# Self-study: a minibinder on a VOC family protein

## The starting complex

The target is a VOC (vicinal oxygen chelate) family protein from Bacillaceae, and the binder is a 91-residue minibinder built from helices. Structures and binding outcomes alike are computed, from how a structure prediction model scored the interface; nothing here is measured.

Target sequence: MKWHHAGIEVERLERSTAFYEKIFGFKEESCLKMGEEKIVFLTCGPIVIELIENREQTTGSSNLHFAWEVGDLAYWMSRLENWGLKPEEGPYRLDSGWDVIFYKGPDGEVIELVSKRTGVY

Starting binder sequence: SNEKEMIDFLKKLYRKQKKGLLSKKEQKSFKKEFIKVFSKRFPEFSDDELGFMFALMAVIMQYLISEFPDEDDPEKMARKALDMFLKPLNQ

Here is the predicted structure of the unmutated complex.
């Protein structure tokens, strides 16, 4: 398991994308849908961020989380289910070739697991 | 002065992120402190924009923790994070 990217919930995707692009030189890699949510992946050098639009936000950005790459998403989903953890969201199959799933930690932390698609989970 | 405040903030952020994930409550607290300290250096940005900047700083810190897992000097990590953060702003 290794760090893959960070996710940031934002109120308005266009505003936040423009800020990171213009001020920090991020480049848009993709614009996707994850379930019903619009998302944008931005990169700057080794840094990858995922902006997730949540129109119910009132402060611009609020919920930061980190995504961790795993070799076998189905294995990890099964382990976590045995520990009594249900996914908070997903699994989602992204057009980028990645599968993603979200869990919630004991203090409300959002934990994203991500794996390269190998057929089924 | 203000650089010392920024480095002191980043040392605290490093120590917390090194131990584990920031809770929602901790993110709110660090975000408020970031805005307080960094608004002095960046008076041209709104609180919302400074919020975007805090999120980026936390991402940079997590990247550095992942890249330098054996580094345990908070000041070195804080200075690395500040340098990475400031580099695009000087373009």
């Amino acid at each position: 398991m290794k760090w893959h990217h960070a996710g940031i919930e934002v109120e308005r995707l266009e505003r936040s994308t423009a800020f990171y692009e213009k001020i920090f030189g991020f480049k848009e890699e993709s614009c996707l849908k994850m379930g019903e949510e619009k998302i944008v992946f931005l990169t700057c050098g080794p840094i990858v961020i995922e902006l997730i639009e949540n129109r119910e936000q009132t402060t611009g950005s609020s919920n930061l989380h980190f995504a961790w790459e795993v070799g076998d998403l189905a294995y990890w989903m099964s382990r976590l289910e045995n520990w009594g953890l249900k996914p908070e969201e997903g699994p989602y199959r992204l057009d980028s070739g990645w599968d993603v799933i979200f869990y919630k930690g004991p203090d409300g932390e959002v934990i994203e697991l991500v794996s390269k698609r190998t057929g089924v989970y | 002065s203000n650089e010392k405040e920024m480095i002191d903030f980043l040392k605290k952020l490093y120590r917390k992120q090194k131990k584990g994930l920031l809770s929602k409550k901790e993110q709110k607290s660090f975000k408020k402190e970031f805005i307080k300290v960094f608004s002095k250096r960046f008076p041209e940005f709104s609180d919302d924009e400074l919020g975007f900047m805090f999120a980026l700083m936390a991402v940079i810190m997590q990247y550095l923790i992942s890249e330098f897992p054996d580094e345990d000097d908070p000041e070195k990590m804080a200075r690395k994070a500040l340098d990475m953060f400031l580099k695009p702003l000087n373009q």

How does the starting binder sit? Its helix 3 supplies most of the contact. Binder Phe45, Glu49, Phe52 and Met53 gather around target Phe19, while Leu56 rests on target Phe24 and Phe26. Further along, Val59 and Tyr63 meet the strand residues Trp3, Ala6, Pro46, Ile47 and Ile49. Binder helix 4 covers Phe24 with Phe85, Pro88 and Leu89. On the other side, binder Leu21 touches target Glu109 and Ile111, and the side chains of Gln27 and Lys31 hydrogen-bond to the target backbone at Leu64 and Ser61.

## The polar edge and the start of helix 3

Is there any binding benefit from Q27Y, K31I and Q62E together? None; the set is a predicted liability, and the parent sequence stays as it is. Gln27 and Lys31 both lose their hydrogen bonds to the target backbone. Tyr27 still touches Ser62 and Leu64, but Ile31 has only a marginal contact with Gly60, and Glu62 stays on Phe66. A likely reason is that isoleucine's nonpolar side chain cannot replace lysine's hydrogen bond.

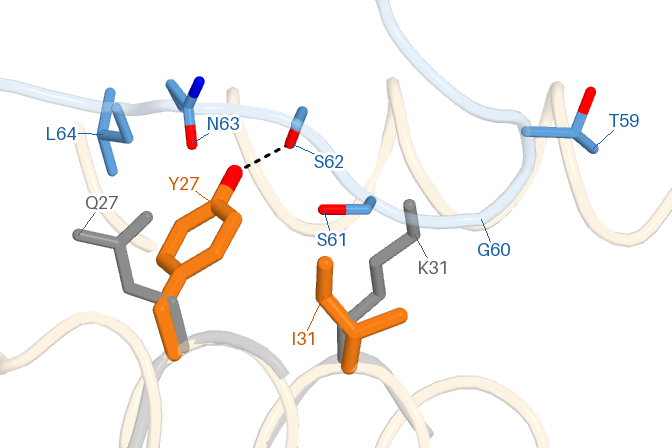
Q27Y and K31I beside target Thr59, Gly60, Ser61, Ser62, Asn63 and Leu64, with old side chains gray, new ones orange and the target blue. Throughout, dashed lines are the polar contacts of just the one model drawn; the text follows the consensus of the predictions, so the two can differ.

With respect to the target, does the K31R, D48E, P88M variant bind more tightly than the parent sequence? Yes, tighter binding is predicted, and all three changes are carried forward. Arg31 hydrogen-bonds to the backbone of target Gly60, Glu48 forms a salt bridge with target Arg15, and Met88 trades Phe24 for Phe26 and Cys44. The new pairing of opposite charges at Arg15 plausibly helps, though the three changes cannot be separated.

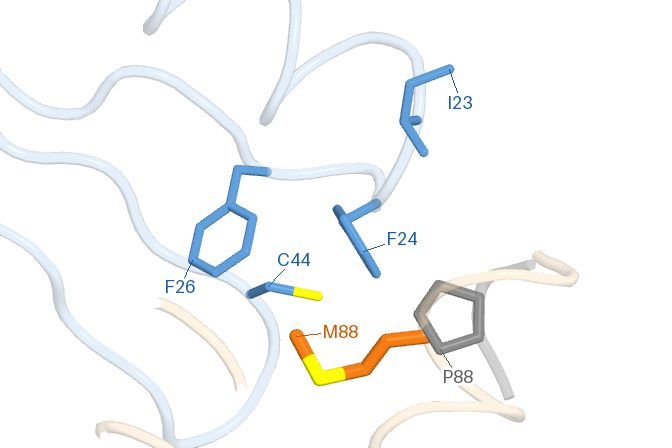
P88M in the binder, near target Ile23, Phe24, Phe26 and Cys44.

How would you describe the impact of F45K, E48D, F52Y and Q91L on binding? Strongly negative, by prediction, so none is kept. Lys45 loses Phe19, and Asp48 loses the salt bridge with Arg15. Tyr52 gains a hydrogen bond to target Ser16, yet Leu91 gives up both its predecessor's hydrogen bond to the Phe24 backbone and its packing there. The shorter, charged or nonpolar replacements probably suit these spots less well, but no single one can be blamed.

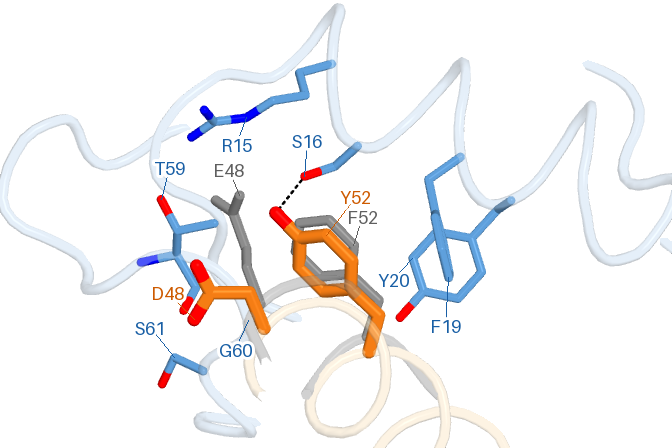
F52Y and E48D in the binder, with target Arg15, Ser16, Phe19, Tyr20, Thr59, Gly60 and Ser61.

Do E26D, F30L, A55N and Q91N bring any benefit? Yes, a predicted one, and the four changes join the parent sequence. Positions 26 and 30 have no steady target contact before or after. Asn55 keeps Ala55's packing on target Ile8 and adds a hydrogen bond to Asn63, as its polar side chain allows. Asn91 now hydrogen-bonds to the Ile23 backbone instead of Phe24's, and the unchanged Lys24 gains contacts with Ser62 and Gly108.

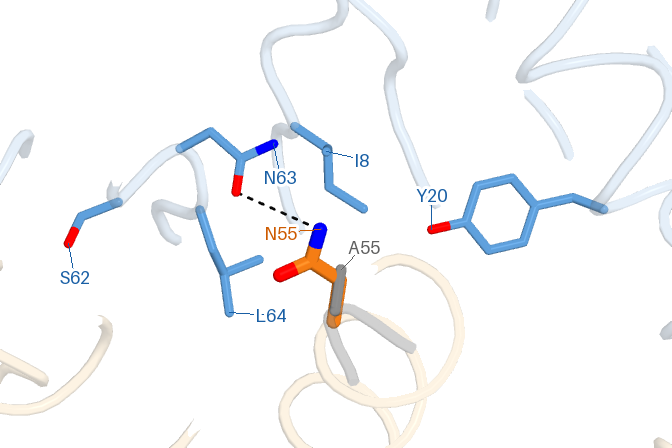
A55N in the binder, near target Ile8, Tyr20, Ser62, Asn63 and Leu64.

## Helix 3 across the hydrophobic patch

Does the L56D variant bind the target more tightly than the parent sequence? No; much weaker binding is predicted, and Leu56 stays. Leucine packs on target Phe24 and Phe26, whereas the variant yields no reliable pose from which to read contacts. Since this change stands alone, the loss is its own: a negative charge most likely fits poorly against two phenylalanines.

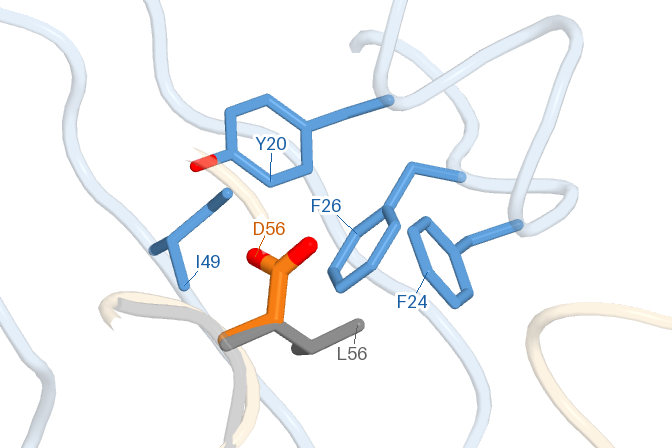
L56D laid onto the earlier design's pose, with target Tyr20, Phe24, Phe26 and Ile49.

What is the impact of K28R, F45M, N55M and L56F? Very negative, most likely, and the parent sequence is unchanged. Phe56 actually adds target Ile47 to its phenylalanine contacts. Elsewhere, though, Met45 leaves Phe19 and Ile23, Met55 reaches Ser62 but drops the hydrogen bond to Asn63, and Lys24 loses its contacts with Ser62 and Gly108. Arg28 has no steady contact. Methionine cannot make asparagine's side-chain hydrogen bond, which may be part of the cost.

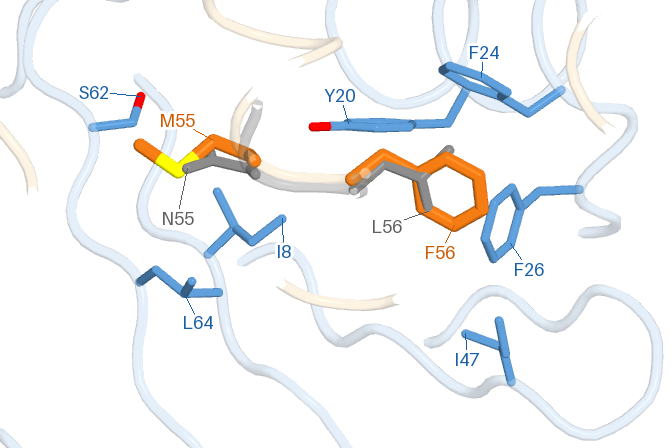
N55M and L56F in the binder, around target Ile8, Tyr20, Phe24, Phe26, Ile47, Ser62 and Leu64.

Any binding benefit from F45M, E49K, V59T and Y63P? None; this is a severe predicted liability, and nothing carries forward. Met45 again has no steady contact, Lys49 remains on Phe19, and Thr59 keeps Ala6 and Ile49 but not Trp3. Pro63 holds Trp3 while losing Pro46 and Ile47. Proline tends to disrupt helices, so Y63P is a reasonable suspect, but the combination leaves every share uncertain.

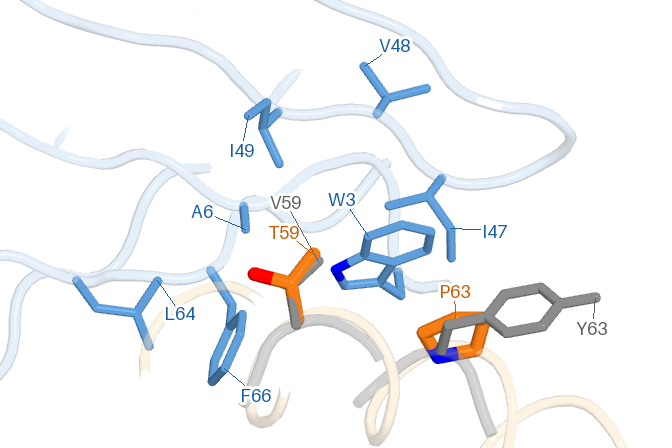
V59T and Y63P in the binder, facing target Trp3, Ala6, Ile47, Val48, Ile49, Leu64 and Phe66.

With K28R, E49S and Y63V, is binding tighter than with the parent sequence? No, it is predicted to be far weaker, and the three changes are dropped. Val63 touches the same Trp3, Pro46 and Ile47 as Tyr63, and Ser49 stays on Phe19. Around them, Phe45 loses Phe19, Val59 loses Trp3, and Asn91 loses its hydrogen bond to the Ile23 backbone. Valine is smaller than tyrosine and lacks its ring, so it may fill the space less fully.

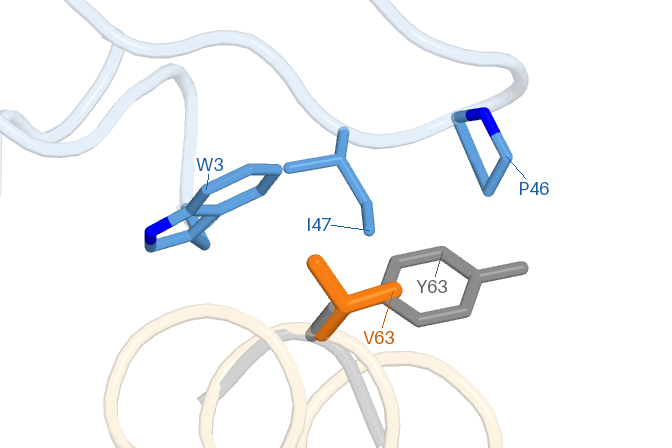
Y63V in the binder, beside target Trp3, Pro46 and Ile47.

How do L21N, L22Y, F52K and V59M affect binding? Very unfavorably, by prediction; the parent sequence keeps its residues. Asn21 loses Glu109 and Ile111, although Tyr22 gains Phe66. Lys52 still packs around Phe19 and Tyr20 but brings its positive charge close to target Arg15, a likely source of repulsion. Met59 swaps Trp3 for Ile47, and the hydrogen bonds from Lys24 and Gln27 to the Ser62 and Asn63 region disappear.

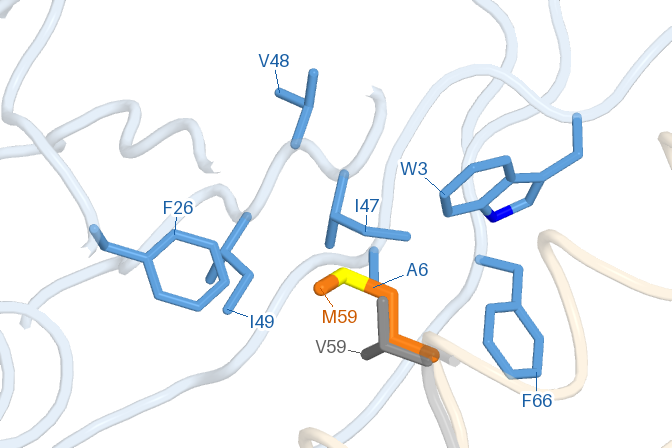
V59M in the binder, near target Trp3, Ala6, Phe26, Ile47, Val48, Ile49 and Phe66.

## The Leu21 loop, helix 4 and position 59

Is anything gained from L21F, M84N, F85I and N91G? No; a large loss is predicted, and the parent sequence stands. Phe21 keeps Glu109 but not Ile111, and Ile85 remains on Phe24. Asn84 abandons Pro46 and Ile47, while Gly91, having no side chain to offer, loses its predecessor's contacts at Ile23, Phe24 and Gly25. Those two losses probably matter, but the set does not isolate them.

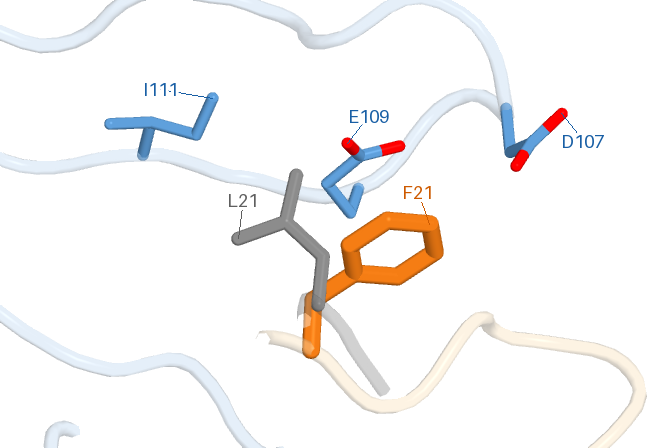
L21F in the binder, with target Asp107, Glu109 and Ile111.

Does V59T, made alone, give tighter binding than the parent sequence? Yes, the prediction is tighter binding, and Thr59 is carried forward. The contacts don't clearly explain why. Thr59 keeps Trp3 and Ala6 but gives up Ile49, and Arg31 loses a hydrogen bond to Asn63. In return, Gln62 reaches Trp68 and Met88 reaches Ile47. The earlier failure of a set containing V59T therefore need not be blamed on threonine.

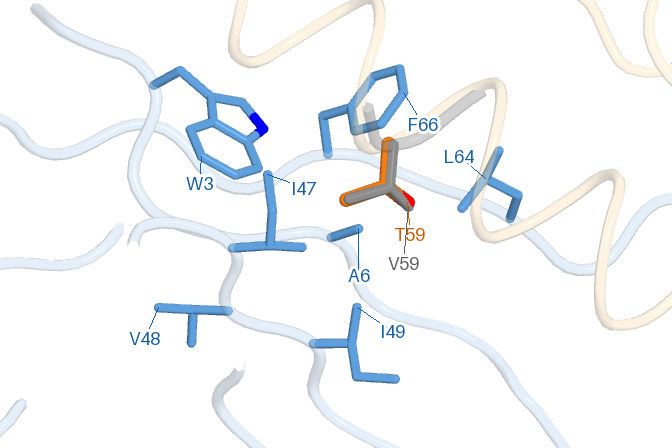
V59T in the binder, facing target Trp3, Ala6, Ile47, Val48, Ile49, Leu64 and Phe66.

What does L89G do to binding? Very little, most likely, so the parent sequence keeps Leu89. Leucine's packing on Phe24 shrinks to marginal contact with Ile23 and Phe24, while Arg31 regains a hydrogen bond to Asn63. Removing the whole side chain costs almost nothing in the prediction, which suggests that this contact is peripheral.

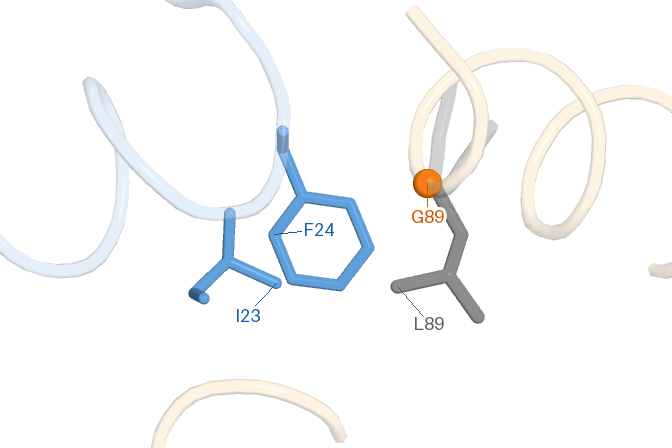
L89G in the binder, near target Ile23 and Phe24.

Any benefit from L21F, K28A and F52L? No predicted benefit, and no harm; the parent sequence is retained. Phe21 keeps both Glu109 and Ile111, and Ala28 gains a backbone hydrogen bond to Ser62. Leu52 holds Phe19, Tyr20 and the backbone hydrogen bond to Tyr20. Leucine is nonpolar like phenylalanine, which may be why it is tolerated here.

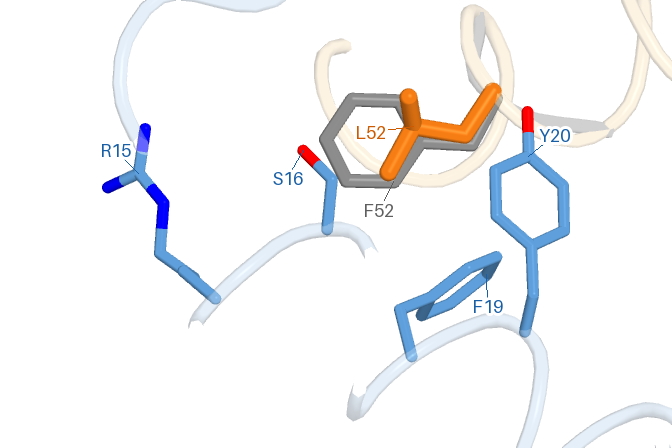
F52L in the binder, beside target Arg15, Ser16, Phe19 and Tyr20.

Do L21I, K24E and T59V make the binder hold the target more tightly? No; weaker binding is predicted, and the changes are set aside. Ile21 preserves Leu21's contacts, and Val59 recovers Ile49. Glu24 loses the hydrogen bonds to Ser62, though its backbone pairs with that of target Asp107. Putting a negative charge near this acidic residue may be unfavorable, but T59V could also contribute.

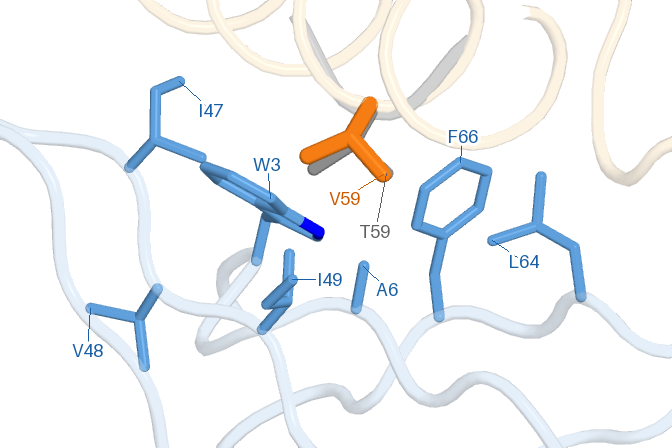
T59V in the binder, with target Trp3, Ala6, Ile47, Val48, Ile49, Leu64 and Phe66.

## The far end of helix 3, and helix 4 again

How would you describe the impact of Q62W on binding? Strongly negative, most likely, and Gln62 stays. Trp62 finds Ala6, Leu64 and His65 and keeps Phe66, but leaves Trp3 and Trp68. Nearby, Asn55 loses its hydrogen bond to Asn63. Tryptophan is far bulkier than glutamine and probably crowds this spot; more hydrophobic surface is not automatically better.

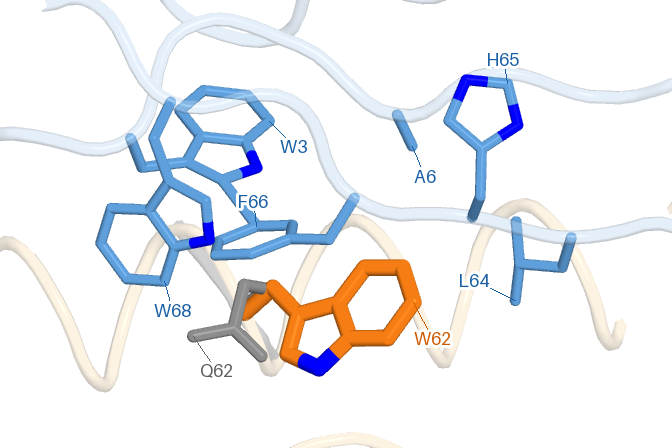
Q62W in the binder, around target Trp3, Ala6, Leu64, His65, Phe66 and Trp68.

Is there a benefit from E48D, E49Y and L56H? None; a heavy predicted liability, and the parent sequence is untouched. The variant has no dependable pose, so its new contacts cannot be described. At stake are Glu48's salt bridge with Arg15, Glu49's packing on Phe19 and Leu56's hold on Phe24 and Phe26. Histidine is more polar than leucine and may suit that greasy patch poorly.

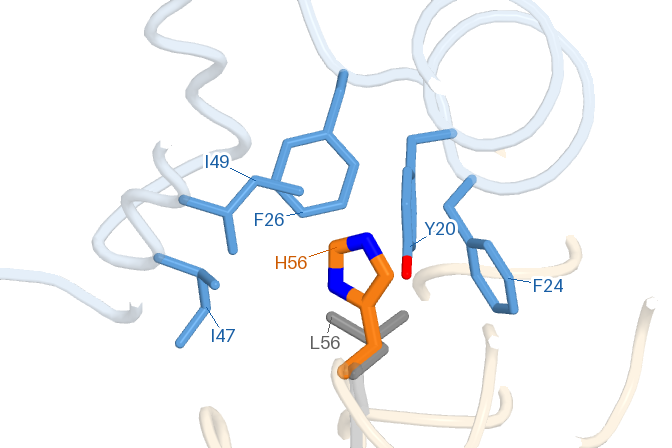
L56H laid onto the earlier design's pose, with target Tyr20, Phe24, Phe26, Ile47 and Ile49.

With T59V, Y63M and M88P, is binding tighter than in the parent sequence? No, much weaker binding is predicted, and none of the changes is adopted. Val59 recovers Ile49, but Met63 loses Ile47, Pro88 exchanges Phe26, Cys44 and Ile47 for Phe24, and Met84 loses Pro46 and Ile47. The thinner hydrophobic cover over Ile47 is a plausible cause, shared among the changes.

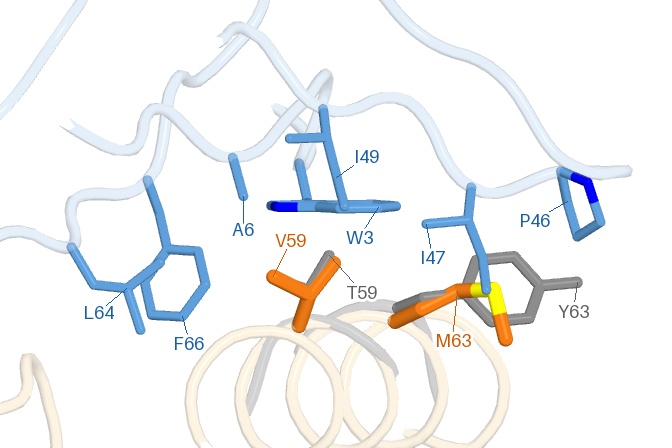
T59V and Y63M in the binder, facing target Trp3, Ala6, Pro46, Ile47, Ile49, Leu64 and Phe66.

And the impact of L89M? Negligible, most likely, so Leu89 remains. Met89 packs on the same Phe24, and Arg31 gains a hydrogen bond to Asn63. One flexible nonpolar side chain replaces another, which fits the flat result.

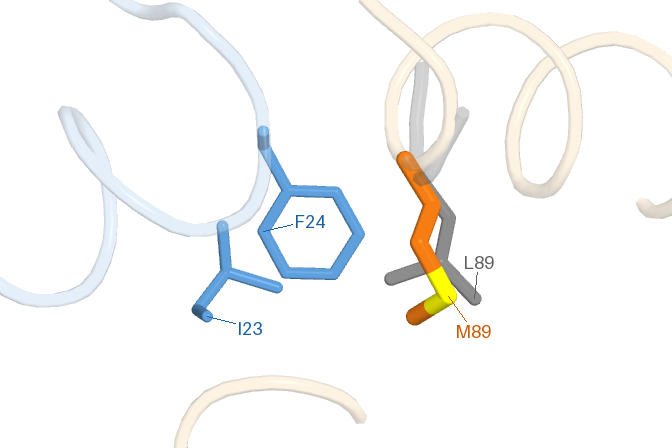
L89M in the binder, near target Ile23 and Phe24.

## The finished complex

The best design is the parent sequence that took up V59T, and it is predicted to bind far better than the starting binder.

Final binder sequence: SNEKEMIDFLKKLYRKQKKGLLSKKDQKSLRKEFIKVFSKRFPEFSDEELGFMFNLMATIMQYLISEFPDEDDPEKMARKALDMFLKMLNN

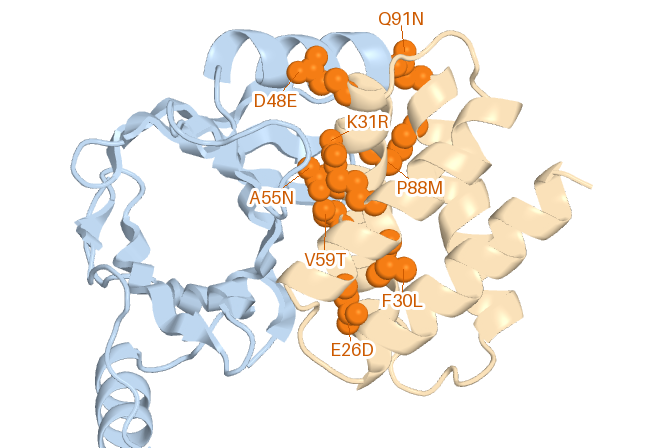
The whole final complex, target pale blue and binder pale orange, with side chains that differ from the start as orange spheres.

## What this target wants from a binder

The predictions favor a nonpolar helix 3 with selected polar contacts. Leu56 is the clearest anchor: aspartate alone ruins the prediction, and sets with phenylalanine or histidine also fail. Phe45 and Tyr63 look valuable against Phe19 and the Trp3, Pro46 and Ile47 surface, since every set replacing them does much worse, though none isolates them. Position 52 seems to accept leucine; lysine and tyrosine appear only in failing sets.

Position 59 favors threonine over valine, and position 62 favors glutamine over bulky tryptophan. On helix 4, methionine at 84 and 88 is the safer choice near Ile47, whereas position 89 matters little.

At the polar edge, the predictions lean toward Glu48 opposite Arg15, Asn55 beside Asn63, and Lys24, Gln27 and Arg31 along residues 60 to 64. This support comes from grouped changes, so it is suggestive only. What to avoid is clearer: charge against Phe24 and Phe26, excess bulk at position 62, and, more tentatively, positive charge near Arg15 or proline within helix 3.